The target is a peptidase inhibitor, or possibly one domain of it: MIEVGNIYEVTEAWTKIKGNPEICERMPIFKPGAKFKIVEVEENFGKADAIAIVDMATNEYYHIEDCPISDLVWCFFSHIEEKRGYITLVDM

The starting design is an 87-residue minibinder: MSKRERRFNRFFARFSFLVRRLEEREAAGEDSPAAEADDAYLTDRLLDLYDIVAAAISSGDPENIPELRDLYYMLLPVIERFLPPDN

Co-folded model of the target and the binder:
């Protein structure tokens, strides 16, 4: 579930989406097995979007408005990426 | 720029990105399981954007209504083009 404090792991499937090579190339955290914590969620009409994350290995902070993919997406992840197995919940 | 204006700009950037990717996928003409998965994901994101924009218009968010309405009408032909009517 996309909520503040939840920790997710990036999956291999996320890095193999051929439609998204720019996103994975620009964001070092998006490699298989990397873990991130959701630190800010934006609710858009009942839909929760992760707009800030922290890399659990390095403590690097990323905000969607101030990151390498800010011109491509409105959020890092949503329930869509979780449903499709592109990210998996590993800790709450 | 206000938080609402920045949020609208992110929605518009996402729309532009999705259309570009869908058109590139269509032009490539690849017919493989990987290509089908990519297309399904892109259409999931397109439908999600449509739902958010439609909900924003219904809510009466005053700062972005004209721009959101313009985006909504730009989304309709894209959805019709890339999403089959019988799903």
């Amino acid at each position: 579930m996309i909520e503040v404090g939840n920790i997710y792991e990036v999956t291999e499937a996320w890095t193999k989406i051929k439609g998204n090579p720019e996103i994975c190339e620009r964001m070092p955290i998006f490699k298989p097995g990397a873990k991130f914590k959701i630190v800010e969620v934006e609710e858009n009409f009942g839909k929760a979007d992760a707009i800030a994350i922290v890399d659990m290995a390095t403590n690097e902070y990323y905000h969607i408005e101030d990151c390498p993919i800010s011109d491509l997406v409105w959020c890092f992840f949503s329930h869509i990426e979780e449903k499709r197995g592109y990210i998996t919940l590993v800790d709450m | 720029m206000s938080k609402r204006e920045r949020r609208f700009n992110r929605f518009f950037a996402r729309f532009s990105f999705l259309v570009r990717r869908l058109e590139e996928r269509e032009a490539a003409g690849e017919d493989s399981p990987a290509a089908e998965a990519d297309d399904a994901y892109l259409t999931d994101r397109l439908l999600d954007l449509y739902d958010i924009v439609a909900a924003a218009i219904s809510s009466g968010d005053p700062e972005n209504i004209p721009e959101l309405r313009d985006l909504y009408y730009m989304l309709l032909p894209v959805i019709e083009r890339f999403l089959p009517p019988d799903n």

The binder lays two helices across the site. The first faces the target's strand residues E42 and N44 and loop residues E65 and W74. The second runs from the target's I17 and K18, past a helix bearing I80, E81 and R84, to K47 and F45. Every structure and binding effect here is computed, and none is measured. Mutations always belong to the binder, and each design is compared with the current lead, initially the starting sequence.

Take F11V, A13N and D38T. F11 rests on target N44, D38 lies against target K18, and A13 has no steady partner. Which binds more strongly, this design or the current lead? The lead, by prediction. The variant cannot be placed reliably, so no contact explains the loss.

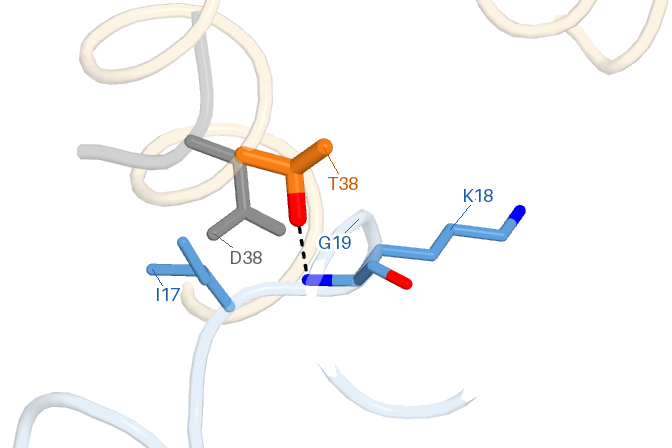
D38T near target I17, K18 and G19, with the old side chain gray, the new one orange and target residues blue. Dashes in these pictures mark polar contacts in a single prediction; the text follows the consensus of the predictions, so the two can differ.

Next come A34S, A40S and R45H on the second helix. A34 has no steady contact, A40 grazes target R84, and R45 lies on target W74 and I80 while forming a salt bridge with E81. Stronger, weaker or no change? Predicted stronger, and all three mutations enter the lead. S40 hydrogen-bonds to target R84, H45 keeps the nonpolar contacts and hydrogen-bonds to E81, and S34 remains uninvolved. Small polar groups may suit this helix, though the credit cannot be divided.

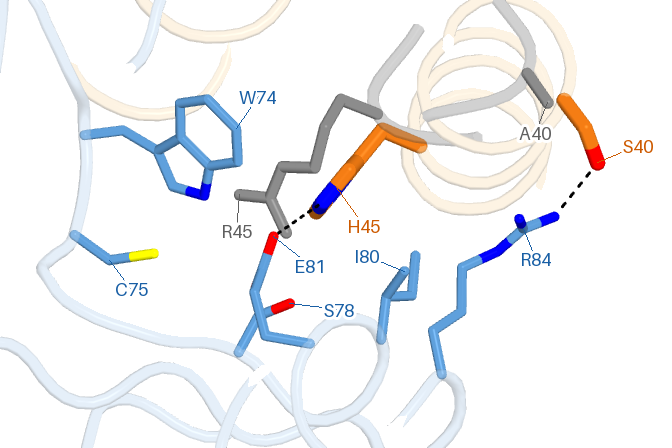
R45H and A40S with target W74, I80, E81 and R84.

Consider R7Y with S40W. R7 now only brushes target E42 and N44, while S40 holds its bonds to target R84. Do these mutations weaken binding? Yes, the prediction is weaker. Both rings make only glancing contact, and the bonds to R84 disappear. Losing either the serine's hydroxyl or the arginine's charge could matter.

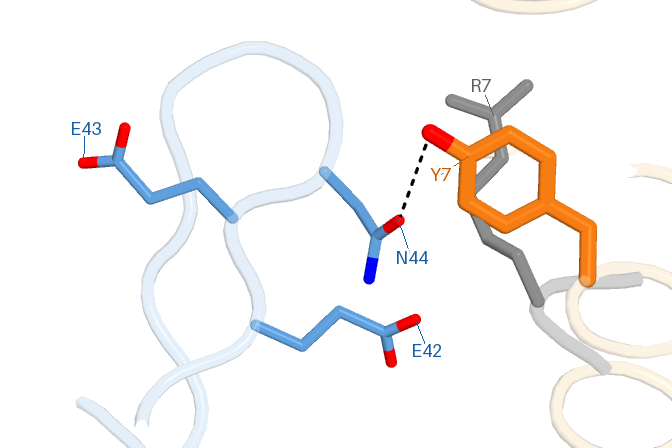
R7Y beside target E42, E43 and N44.

Now try R14E, Y41Q and D51Y. R14 pairs with target D49 and leans on W74, and D51 pairs with target K47. Y41 nestles among target I17, I80, E81, R84 and Y86, hydrogen-bonding to E81. Is binding preserved, improved or reduced? Sharply reduced in the model, with no dependable pose. Removing salt bridges and a well-surrounded ring together may simply cost too much.

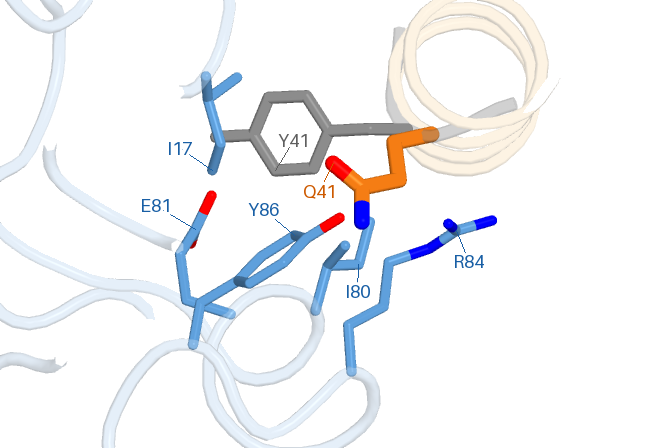
Y41Q, laid onto the earlier design's pose, with target I17, I80, E81, R84 and Y86.

How do A13V and Y41P rank against the current lead, where A13 touches target W74 and Y41 fills that same niche? The lead is predicted to bind far more strongly, and the variant's placement is uncertain. Proline removes the ring and tends to disrupt a helix, making it the likelier cause.

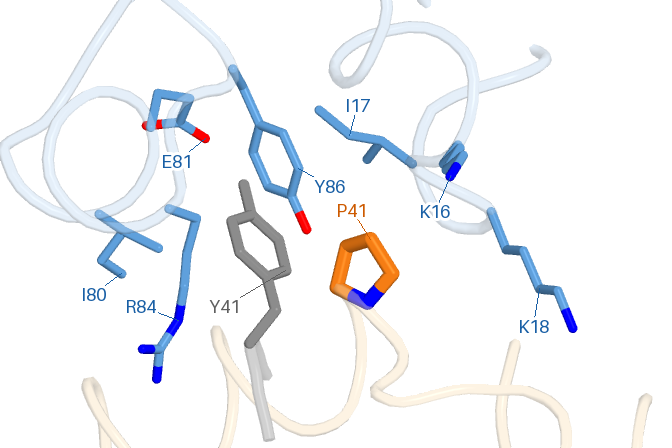
Y41P among target I17, I80, E81, R84 and Y86.

R7N alone shortens the residue skimming target E42 and N44. Where does it fall: stronger, weaker or unchanged? Weaker, as computed. N7 just reaches E42. Even a lightly touching arginine may contribute, perhaps through attraction to that acid.

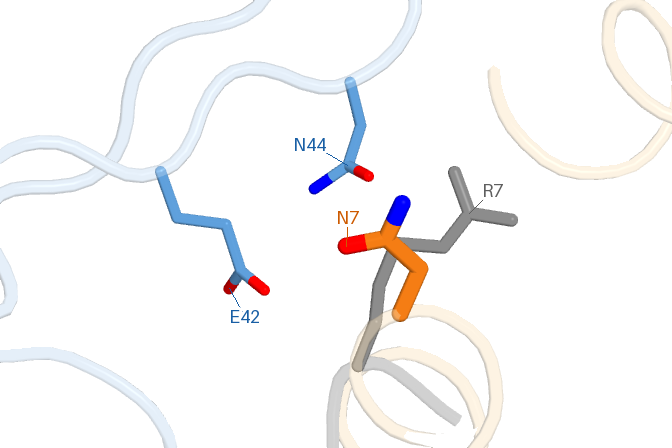
R7N with target E42 and N44.

R21 lies against target G19 and hydrogen-bonds to its backbone. Would R21L make a weaker binder? It would, according to the model. Leucine only skims target K18 and G19, and its side chain cannot hydrogen-bond. This loop seems to prefer a long polar partner.

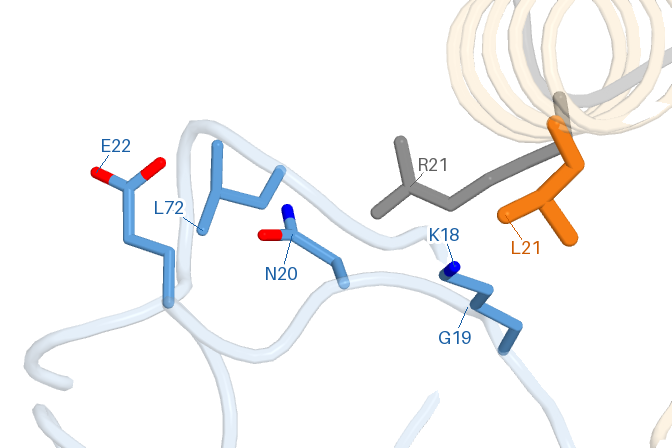
R21L near target K18, G19 and L72.

Suppose we combine R14F, E24Q and R25K. R14 engages target D49 and W74, R25 touches target K18, and E24 has no regular partner. Does binding hold, rise or fall? It is predicted to fall steeply. F14 meets target V73 and W74 but loses the salt bridge, and K25 lets go of K18. Binder F11 trades target N44 for W74, suggesting an unfavorable shift of the first helix.

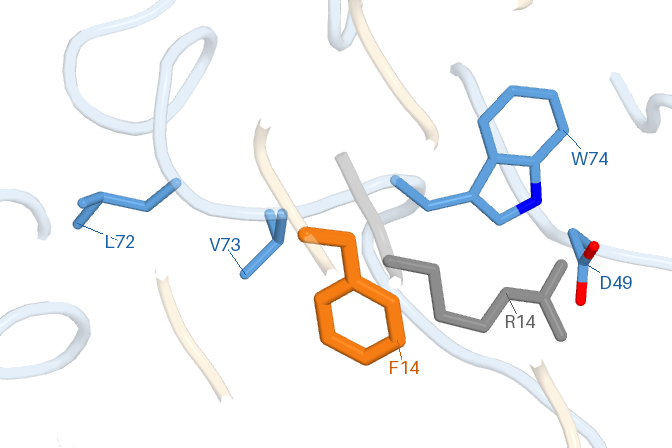
R14F with target D49, L72, V73 and W74.

A55, on the second helix, sits against target F45. Which binds more strongly, A55R or the current lead? The variant appears stronger in the model, and becomes the lead. R55 keeps the F45 contact, while binder I52 gains contact with F45 and binder D51 with target K47. A long side chain may cover the ring better, outweighing repulsion from nearby K47.

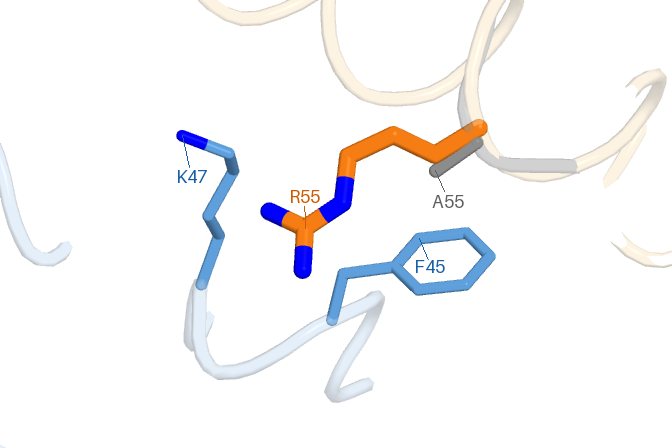
A55R beside target F45 and K47.

Then come A37E and S59T. A37 scarcely reaches target R84, and S59 now has no steady contact. Stronger, weaker or the same? Computed to be stronger, so both are carried forward. E37 forms a salt bridge with target R84, hydrogen-bonds to Y86 and touches K16, whereas T59 merely brushes target F45. The acid in this basic corner is the more plausible contributor, though it is not tested alone.

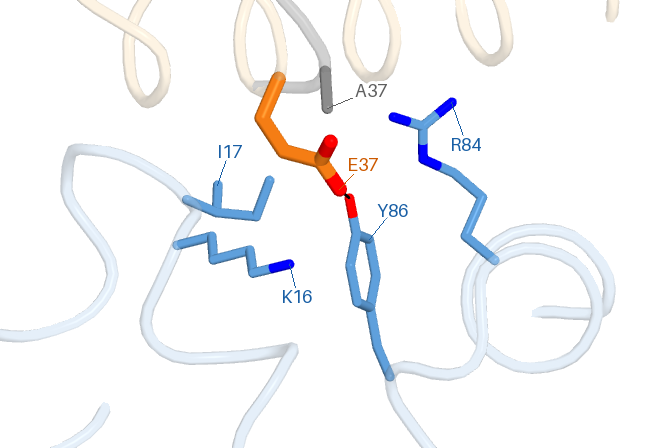
A37E with target K16, I17, R84 and Y86.

Take F11Y, Y41M and T59I, replacing the residues that rest on target N44, fill the niche by I80 and brush F45, respectively. Is this a weaker binder? Yes, by prediction. Y11 adds a hydrogen bond to target N44 and I59 settles on F45, but M41 retains only R84 and Y86. Gains elsewhere seem unable to replace the tyrosine's reach.

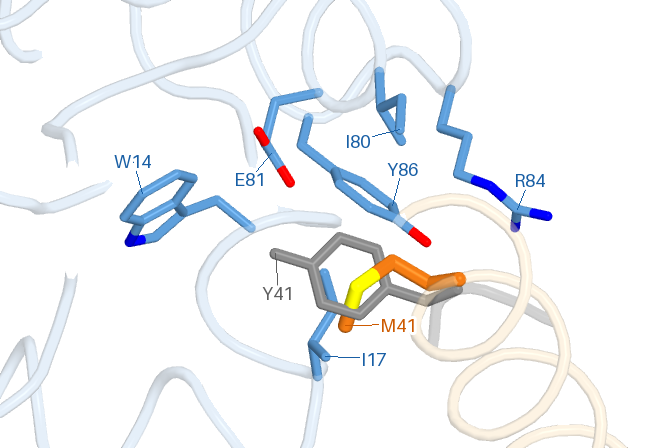
Y41M among target I17, I80, E81, R84 and Y86.

What about F11L, R14E and D44G? F11 touches target N44, R14 now touches just target W74, and D44 lies on target I80 and pairs with R84. Is binding preserved, improved or reduced? Greatly reduced, the model says, and no trustworthy pose emerges. Glycine deletes a salt bridge and may loosen the helix, while E14 brings an acid near target D49.

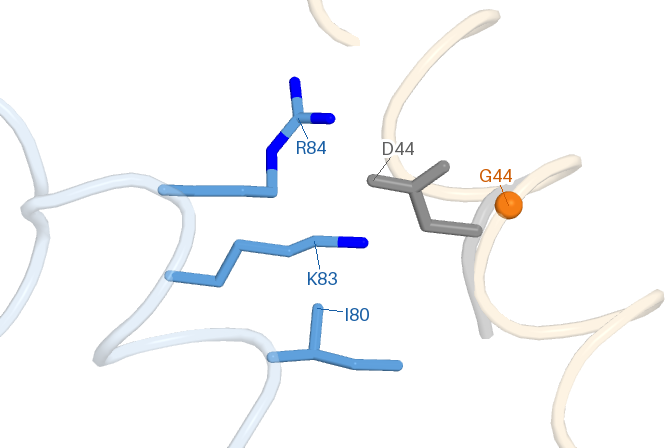
D44G, laid onto the earlier design's pose, with target I80, K83 and R84.

Set R7S, R14F and A56I against the current lead. There R7 touches target E42 and hydrogen-bonds to N44, R14 leans on target W74, and A56 meets target F45. Which is stronger? The prediction favors the lead. S7 leaves the strand for target W74, F14 touches V73 and W74, and I56 stays on F45. Binder F11 again abandons target N44, so the first helix may be slipping.

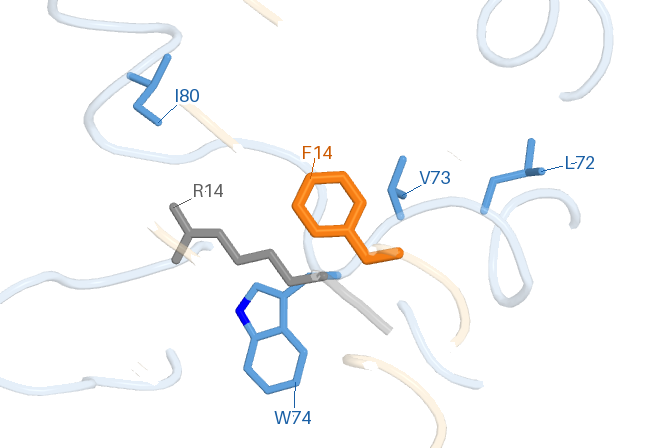
R14F with target L72, V73, W74 and I80.

Now consider R10T, F11W and R14H. R10 forms salt bridges with target E42 and E65 and lies on I51 and W74, while F11 and R14 touch target N44 and W74, respectively. Stronger, weaker or unchanged? Much weaker, as modelled. All three new residues gather on target W74, and H14 hydrogen-bonds to the backbone of L72. The vanished salt bridges probably outweigh this, since threonine has neither arginine's reach nor its charge.

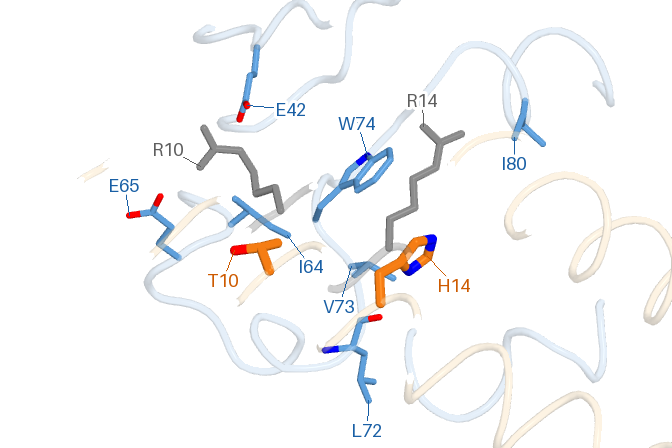
R10T and R14H with target E42, E65, L72, V73 and W74.

Next are A13L, D48E and R55Y. A13 touches target W74 and R55 touches target F45, while D48 pairs with target K47, hydrogen-bonds to H79 and contacts I80. Do they weaken binding? No, the prediction is about equivalent, and the lead stays. L13 reaches target D71, L72 and V73, and Y55 keeps F45. E48 retains H79 but sits near target D49, and both it and binder D51 are left without salt bridges to K47. Gains and losses may cancel.

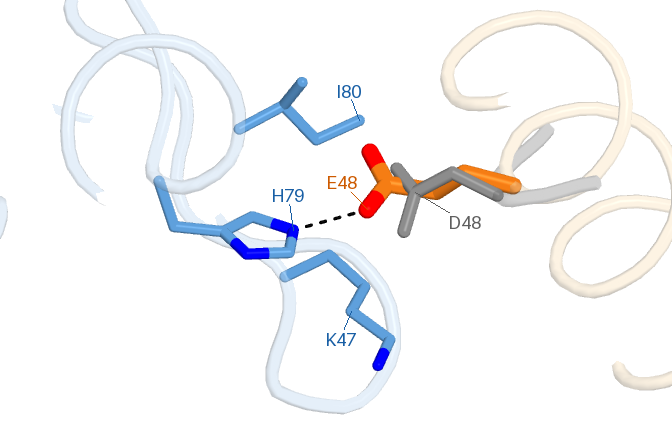
D48E with target K47, H79 and I80.

R7E alone reverses the charge of the residue contacting target E42 and N44. Is binding kept, improved or reduced? Heavily reduced, by computation. E7 hardly touches either, and the hydrogen bond is gone. Repulsion from E42 would explain why this costs more than neutral asparagine does on an earlier lead.

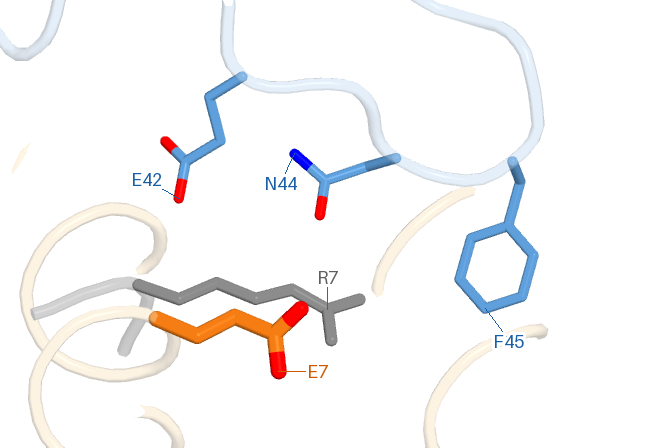
R7E near target E42, N44 and F45.

Compare F11Y, S40E and Y41V with the current lead, where F11 rests on target N44, S40 hydrogen-bonds to target R84 and Y41 fills its niche. Which binds more strongly? The lead, in the model. Y11 hydrogen-bonds to target N44, and E40 pairs with R84, but binder E37 loses that same pairing. V41 no longer reaches target I17, I80 or E81, probably a costly retreat.

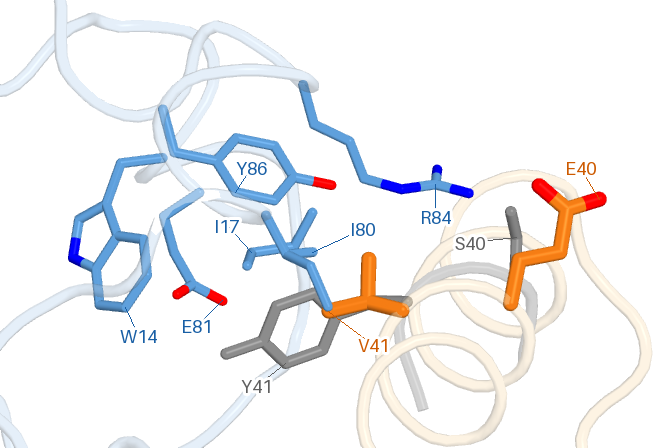
Y41V and S40E with target I17, I80, E81, R84 and Y86.

D44W alone puts a large ring in place of the acid that touches target I80 and pairs with R84. Stronger, weaker or no change? Predicted weaker. W44 lies against both, but the salt bridge is lost, and so is the one from binder E37. Target R84 apparently prefers charge to bulk here.

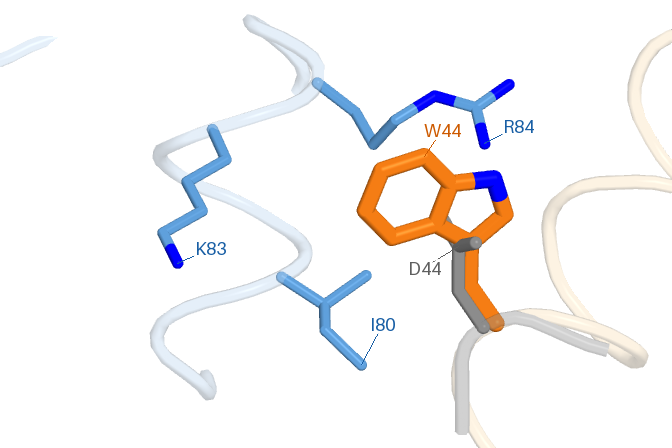
D44W with target I80, K83 and R84.

Take R7K with A56S. R7 contacts target E42 and N44, and A56 sits on target F45. Do such mild mutations weaken binding? They are predicted to. K7 keeps the hydrogen bond to target N44 but loses contact with E42, and S56 only grazes F45. Either arginine's shape or alanine's nonpolar character may matter.

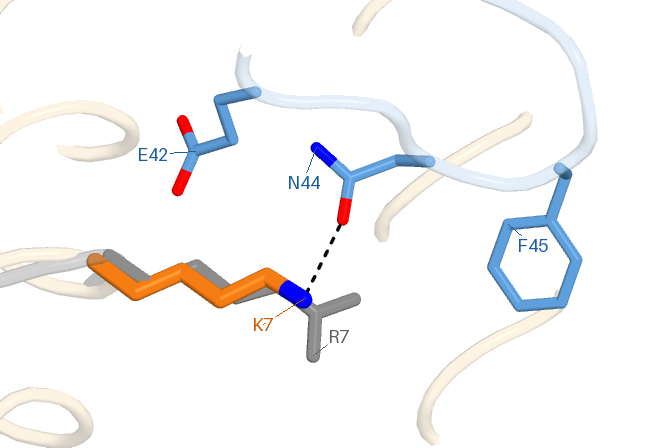
R7K with target E42, N44 and F45.

The best design overall carries A34S, A37E, A40S, R45H, A55R and S59T. It is predicted to bind far more strongly than the start, with a confidently modelled interface.

Its sequence is: MSKRERRFNRFFARFSFLVRRLEEREAAGEDSPSAEEDDSYLTDHLLDLYDIVARAISTGDPENIPELRDLYYMLLPVIERFLPPDN

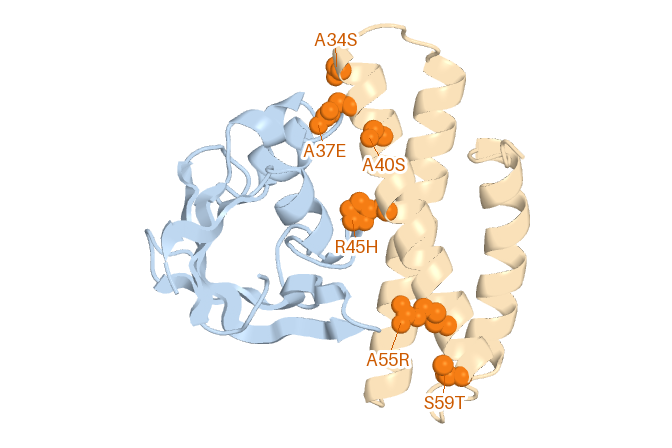
The final complex, with the target pale blue, the binder pale orange and side chains that differ from the start as orange spheres.

So what does this target want? On the binder's first helix, the predictions favor arginines at 7 and 10 facing the target's acidic patch of E42 and E65, at 14 beside target W74, and at 21 reaching the backbone around target K18. On the second helix, they favor tyrosine at 41, spanning target I17, I80, E81 and Y86, with histidine at 45 alongside. Target R84 is best served by acids at binder positions 37 and 44 and a small hydroxyl at 40. Aspartates at 48 and 51 complement target K47, and a long side chain at 55 covers target F45.

The predictions argue against an acid at 7, bulk in place of the acid at 44 and leucine at 21. Every design replacing R14 or Y41 also fares worse, although each carries other mutations. Throughout, added nonpolar contact seems a poor trade for a well-placed charge or hydrogen bond.